# Reshaping a nanobody against a DUF1858 protein

The target was a DUF1858 domain-containing protein from a Syntrophomonadaceae bacterium.

Target sequence: MTIITPGMSLLQIVELSPQSEEVFHQYDAEAGCCILCNNLFDSLEEVAKIYSLDLNQILAKLKGLDHTMEG

Starting nanobody, numbered sequentially along the chain: QVQLVESGGGLVQAGGSLRLSCAASGSISDIHVAGWYRQAPGKERELVAAISRDGRTKYADSVKGRFTISRDNAKNTVYLQMNSLKPEDTAVYYCNFKTFERVGGRLRLYAYWGKGTPVTVSS

Computed backbone of the complex, before any changes:
Amino acid sequence: MTIITPGMSLLQIVELSPQSEEVFHQYDAEAGCCILCNNLFDSLEEVAKIYSLDLNQILAKLKGLDHTMEG
Amino acid sequence: QVQLVESGGGLVQAGGSLRLSCAASGSISDIHVAGWYRQAPGKERELVAAISRDGRTKYADSVKGRFTISRDNAKNTVYLQMNSLKPEDTAVYYCNFKTFERVGGRLRLYAYWGKGTPVTVSS
């Protein structure tokens, strides 16, 4: 089962979905830092709060990587 | 070339203790996360414990209160103290180091794995 949820740590997410690394890097400019470098043990929802990111947008991008490349 | 070398595994009676060690044999950049995974026959590999460079820890629920992960940054070594061992802890234990490395001008998360050290807990 490869379901990504807001309670999962960034470490769990990148281990389940290695392509997720690039998704997090897309938000580094907005965060002003390397999100993965600083937050591997933080949950996705904590990271969204810390950096004021759109959690639902991030989840949508991550779930698109895990399910299918039908497009 | 970097190799991770685990030690401290073996056979132990239920209720006993083991201390696993893992060290890098070679140059490795700043270890961002070090961890221990295990795989029992017929099961998927699972995270047992992880420790960040700032000392935060994560544990699988099945080992909380019995296992302790620690690291010695000066030696690039990670340890797993396993107390109150049970037969269900029997598995091959794998050490894992994660670093950020520059590849093609980008920082990427890279993982190094040990070859594993068997642990058998007899009843």

All structures and binding effects described here were computed, not measured.

## CDR2 and its neighboring loops

The first mutant carried three swaps in the nanobody: A to F at position 50, S to T at position 52 and R to W at position 106. The result was a large predicted loss. In the starting design, A50 and S52 lay against target F41, while R106 formed a salt bridge with target E22. The mutant could not be placed reliably, but crowding near F41 and the missing charge were plausible causes. The starting design remained the baseline, the best design so far.

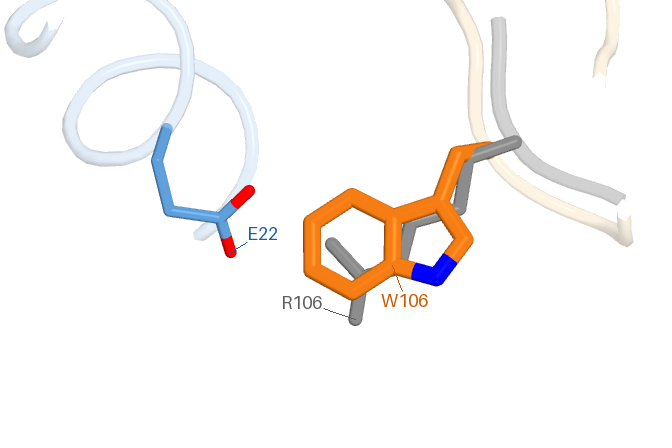
R to W at position 106 near target E22, overlaid on the baseline pose, with the old side chain gray, the new one orange and target residues blue. These views use one predicted model apiece and draw its polar contacts as dashes; the text follows the consensus of the predictions, so the two can differ.

Next came H to W at position 32 and S to Y at position 52, and predicted binding was weaker. H32, in CDR1, had rested on target C37 and hydrogen-bonded to its backbone. The larger rings may not have fitted, though there was no trustworthy structure to confirm this.

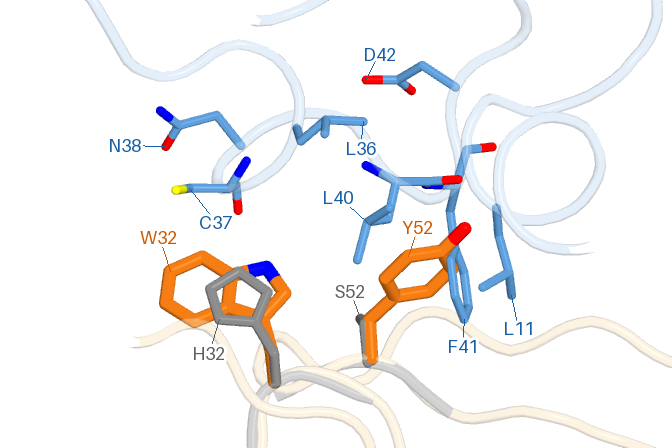
The swaps at positions 32 and 52, overlaid on the baseline pose near target C37, N38 and F41.

## CDR3 along the target's helices

Swapping L to M at position 107 and L to Q at position 109 was predicted to destabilize the complex severely. Both leucines had made hydrogen bonds through their backbones, L107 to target H25 and L109 to target E21. A new side chain need not break such bonds, and the mutant's placement was uncertain, so the contacts left this loss unexplained.

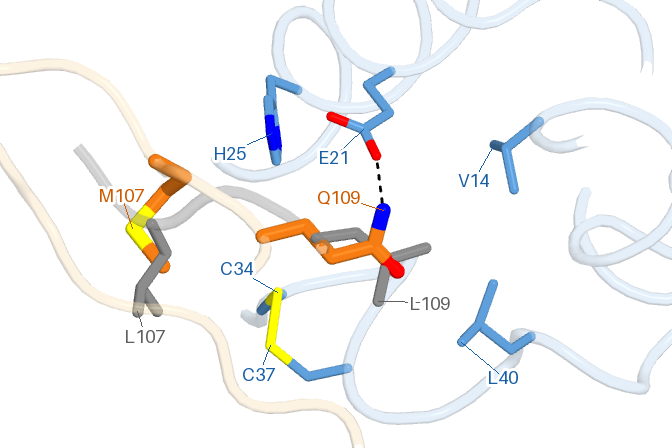
The swaps at positions 107 and 109, with target E21, H25, C37 and L40.

Another mutant combined R to K at position 53, F to Y at position 100 and R to G at position 106. The predicted effect was negative, and no clear binding mode emerged. R53 had lacked a steady partner, whereas F100 had nestled against target L36, C37 and L40. A hydroxyl may have been unwelcome on that hydrophobic patch, although glycine also removed the charge that had paired with target E22.

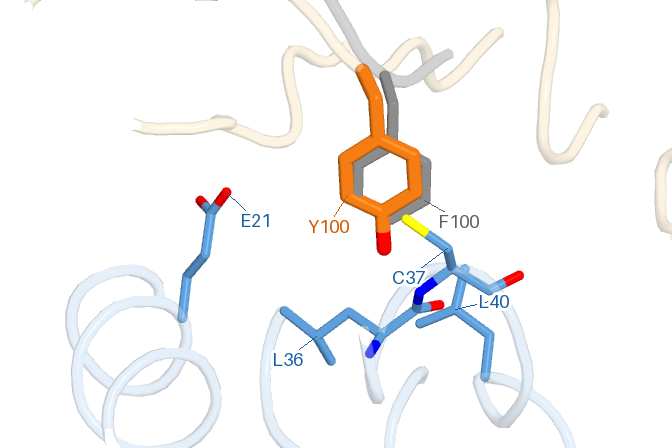
F to Y at position 100, with target E21, L36, C37 and L40.

With F to H at position 100 and R to Q at position 108, the nanobody was expected to be a much weaker binder. R108 had only grazed target E21, so suspicion fell on the polar histidine, a poor substitute for phenylalanine among the target's leucines. Without a dependable structure, that remained an inference.

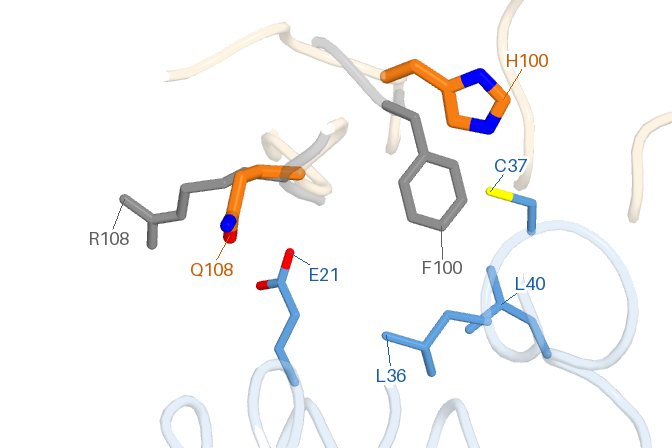
The swaps at positions 100 and 108, overlaid on the baseline pose near target E21, L36, C37 and L40.

Changing K to R at position 98 and F to A at position 100 gave a predicted loss. K98 had lain against target L11 and E15, forming a salt bridge with the latter. R98 paired with target E21 instead, and A100 scarcely reached target C37. Nanobody R108 and L109 found new packing, but the hydrogen bonds from H32 to target C37 and from L109 to target E21 disappeared. The interface seemed to rearrange without recovering what it had lost.

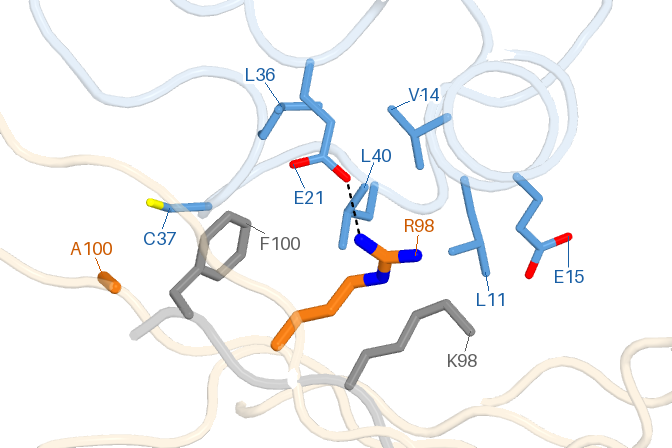
The swaps at positions 98 and 100, with target L11, E15, E21 and C37.

## Around target F41 and H25

The next swaps were K to M at position 58 and R to H at position 108. Together they brought a predicted gain. K58 had touched target F41, and methionine kept that contact while also reaching target S9 and Q12. H108 formed a hydrogen bond with target E21, which arginine had only brushed. Either an uncharged chain beside the aromatic ring or the new bond could have helped. This mutant became the baseline.

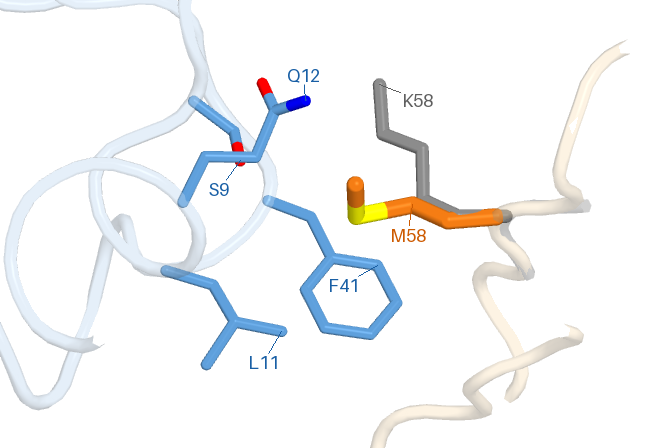
K to M at position 58, with target S9, L11, Q12 and F41.

On that background, A to L at position 50 and L to F at position 107 made predicted binding weaker. L50 still met target F41, and F107 kept the backbone bond to target H25 while adding contact with target C34 and C37. Elsewhere, however, nanobody Y37 lost its packing against target E15, as did L109 against target L40. The added bulk may have nudged the partners out of alignment.

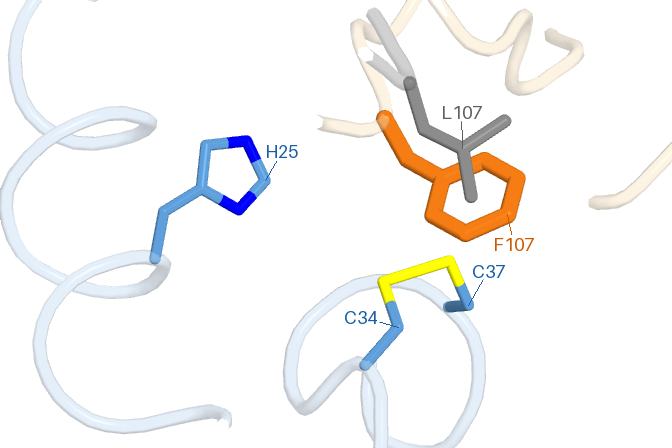
L to F at position 107, with target H25, C34 and C37.

For R to N at position 56 with L to P at position 109, the predicted effect was strongly negative. R56 had leaned on target F41, hydrogen-bonded to its backbone and formed a salt bridge with target D42. L109 had bonded to target E21 and touched target L40. No reliable pose emerged, but both swaps looked costly: asparagine lacks arginine's reach and charge, and proline has no backbone NH to donate.

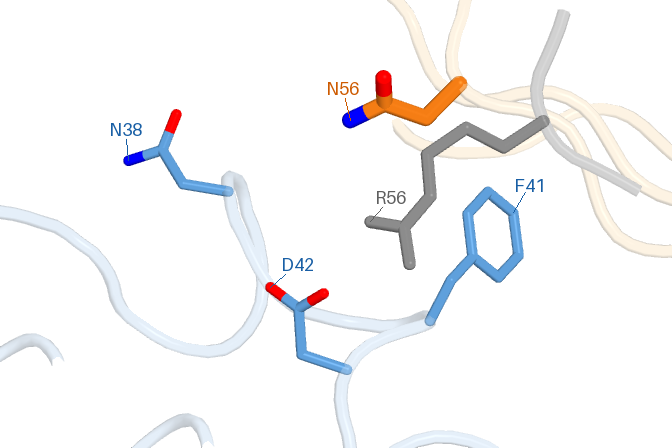
R to N at position 56, with target N38, F41 and D42.

Swapping I to M at position 51 and L to H at position 107 left predicted binding essentially unchanged. Either residue at position 51 only skimmed target F41. H107 retained the backbone bond to target H25 and gained packing against target C34 and C37, while L109 lost touch with target L40. These changes may have cancelled out, and the baseline was kept.

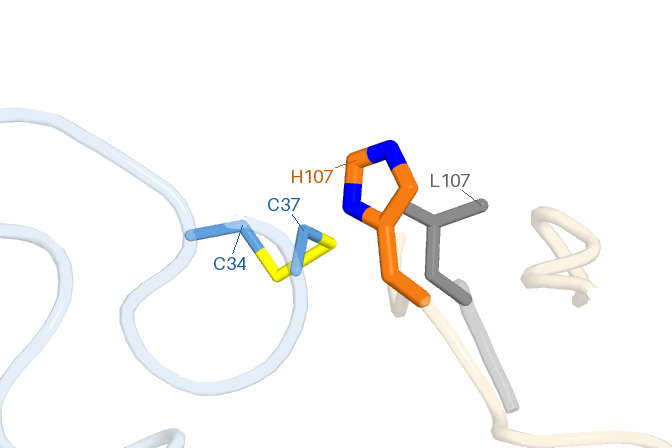
L to H at position 107, with target C34 and C37.

A triple mutant followed: A to G at position 50, R to K at position 56 and F to V at position 100. It was expected to be a far weaker binder. Its geometry was uncertain, but each swap shortened a residue at the interface. That probably left less cover for target F41 and for target L36, C37 and L40. Lysine also keeps arginine's charge without matching its spread of hydrogen-bond donors.

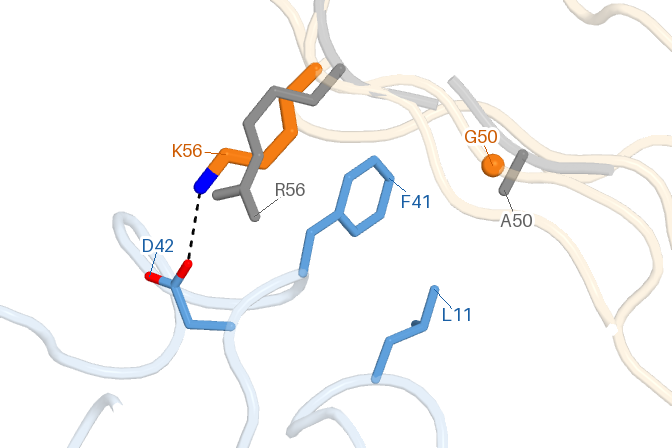
The swaps at positions 50 and 56, with target L11, F41 and D42.

Then came S to R at position 52, R to Y at position 106 and L to M at position 107, a set predicted to stabilize the complex. R52 stayed against target F41 and added a hydrogen bond to the backbone of target N38. R106 had by now only a glancing contact with target E22, whereas Y106 settled against target H25. M107 kept its backbone bond and extended onto target C34 and C37, a good match for a flexible, nonpolar chain.

All three swaps entered the baseline, with none separately creditable. M107 had also appeared in the earlier loss alongside Q109, which now made the glutamine the likelier culprit there.

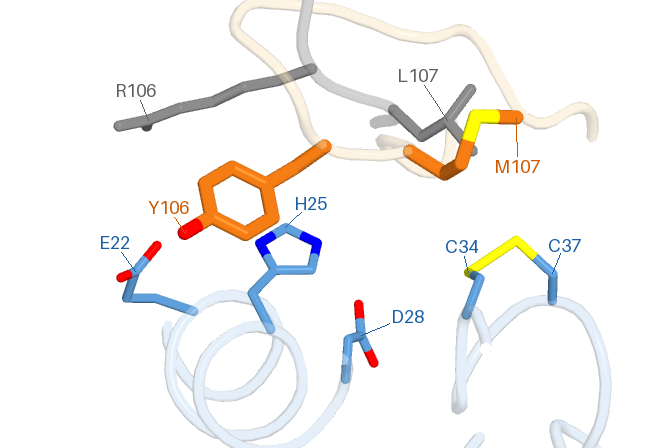
The swaps at positions 106 and 107, with target E22, H25, C34 and C37.

## Target E15 and the hydrophobic surface nearby

The combination of A to I at position 50, M to D at position 58 and K to V at position 98 produced a large predicted loss. The complex could not be modelled with confidence. Valine could not replace the salt bridge from K98 to target E15, and the other swaps put a branched side chain and a negative charge at positions that had faced target F41. Any of these might have hurt.

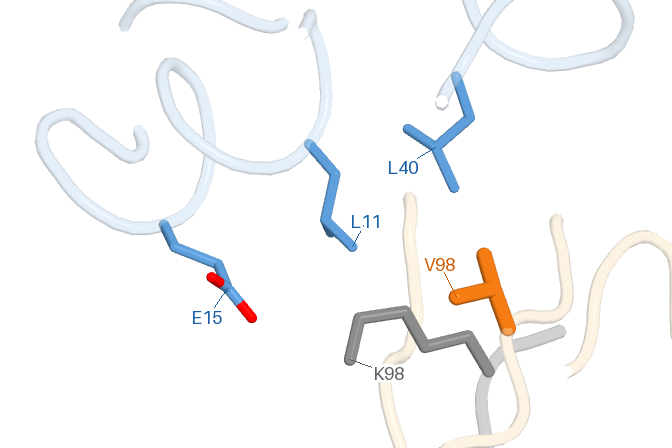
K to V at position 98, with target L11, E15 and L40.

In CDR1, V to T at position 33 and A to M at position 34 made predicted binding stronger. T33 touched target F41 as the similarly shaped valine had, and position 34 had no lasting target contact before or after. Target L40 now met nanobody H32 instead of F100. The contacts did not clearly explain the gain, though a subtle reshaping of the loop was possible. Both swaps were carried forward.

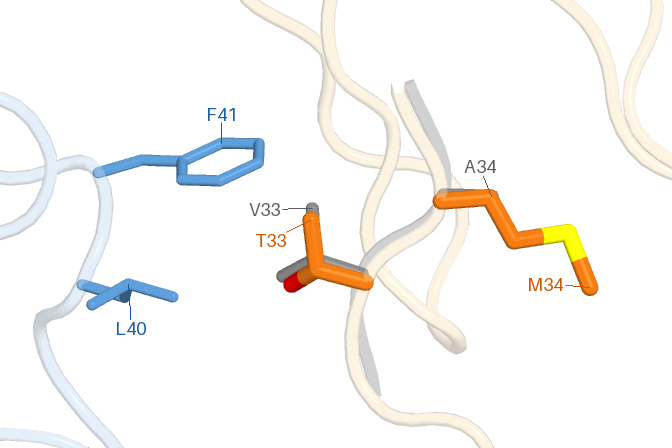
The swaps at positions 33 and 34, with target L40 and F41.

Pairing A to L at position 50 with F to H at position 100 was predicted to destabilize the complex greatly. In the baseline, A50 adjoined target F41 and F100 covered target L36 and C37. The mutant had no convincing pose. Each swap had already featured in a loss, consistent with a need for a small residue at 50 and a nonpolar ring at 100, but neither was tested alone.

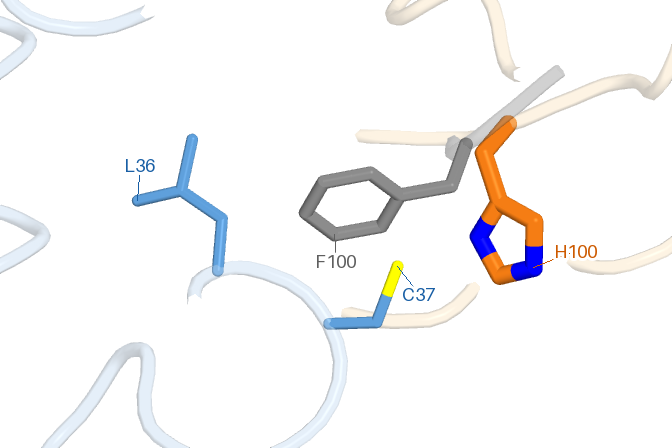
F to H at position 100, overlaid on the baseline pose near target L36 and C37.

After R to S at position 56, K to M at position 98 and Y to R at position 106, predicted binding was far weaker. These swaps removed the charges that had paired with target D42 and E15, along with the ring against target H25. Arginine at 106 had been workable in earlier baselines, so the missing salt bridges seemed the likelier cause, although the mutant's own contacts could not be established.

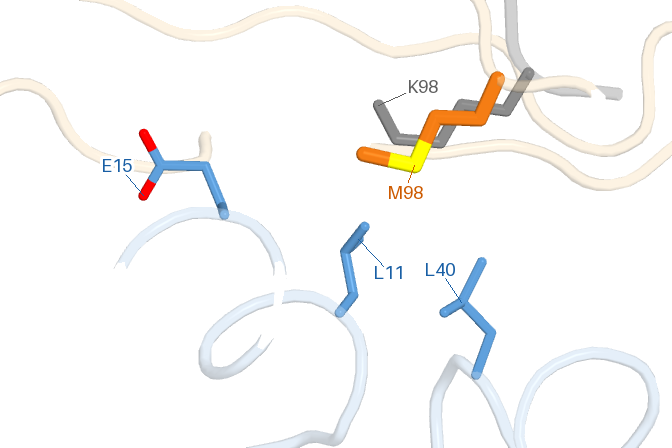
K to M at position 98, with target L11, E15 and L40.

## The interface as a whole

The best design was the mutant that introduced T33 and M34, which also carried R52, M58, Y106, M107 and H108. It was expected to be a much stronger binder than the starting nanobody, and its interface was modelled with confidence.

Final sequence: QVQLVESGGGLVQAGGSLRLSCAASGSISDIHTMGWYRQAPGKERELVAAIRRDGRTMYADSVKGRFTISRDNAKNTVYLQMNSLKPEDTAVYYCNFKTFERVGGYMHLYAYWGKGTPVTVSS

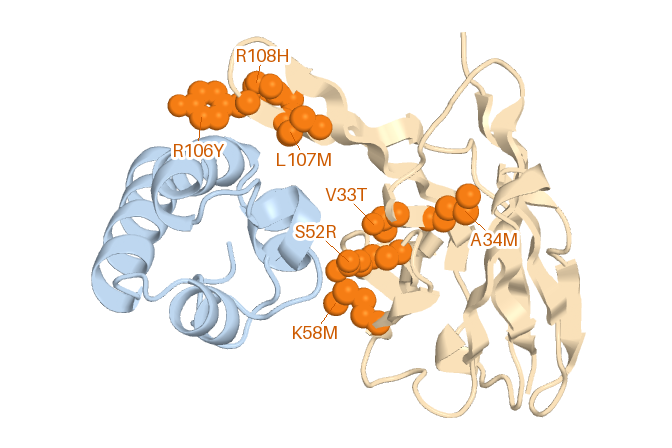
The final complex, with the target pale blue, the nanobody pale orange and side chains that differ from the start as orange spheres.

The predictions favored a binder that surrounded target F41, here with T33, A50, R52, R56 and M58. Long side chains suited positions 52, 56 and 58, where the arginines combined packing with hydrogen bonds to the target's backbone. Alanine appeared to suit position 50: every mutant with a larger or smaller residue there lost ground, though always alongside other swaps.

They also favored positive charges opposite the target's acids, with R56 facing target D42 and K98 facing target E15, which framework Y37 hydrogen-bonded as well. The target's hydrophobic stretch of C34, L36, C37 and L40 was best covered by nanobody F100, M107 and H32. Rings at positions 106 and 108 ended up against target H25, while the backbones of M107 and L109 bonded to target H25 and E21, respectively.

Since swaps always came in groups, the warnings are inferences too. The predictions argued against resizing A50, replacing R56 or K98, making F100 smaller or more polar, and putting glutamine or proline in place of L109.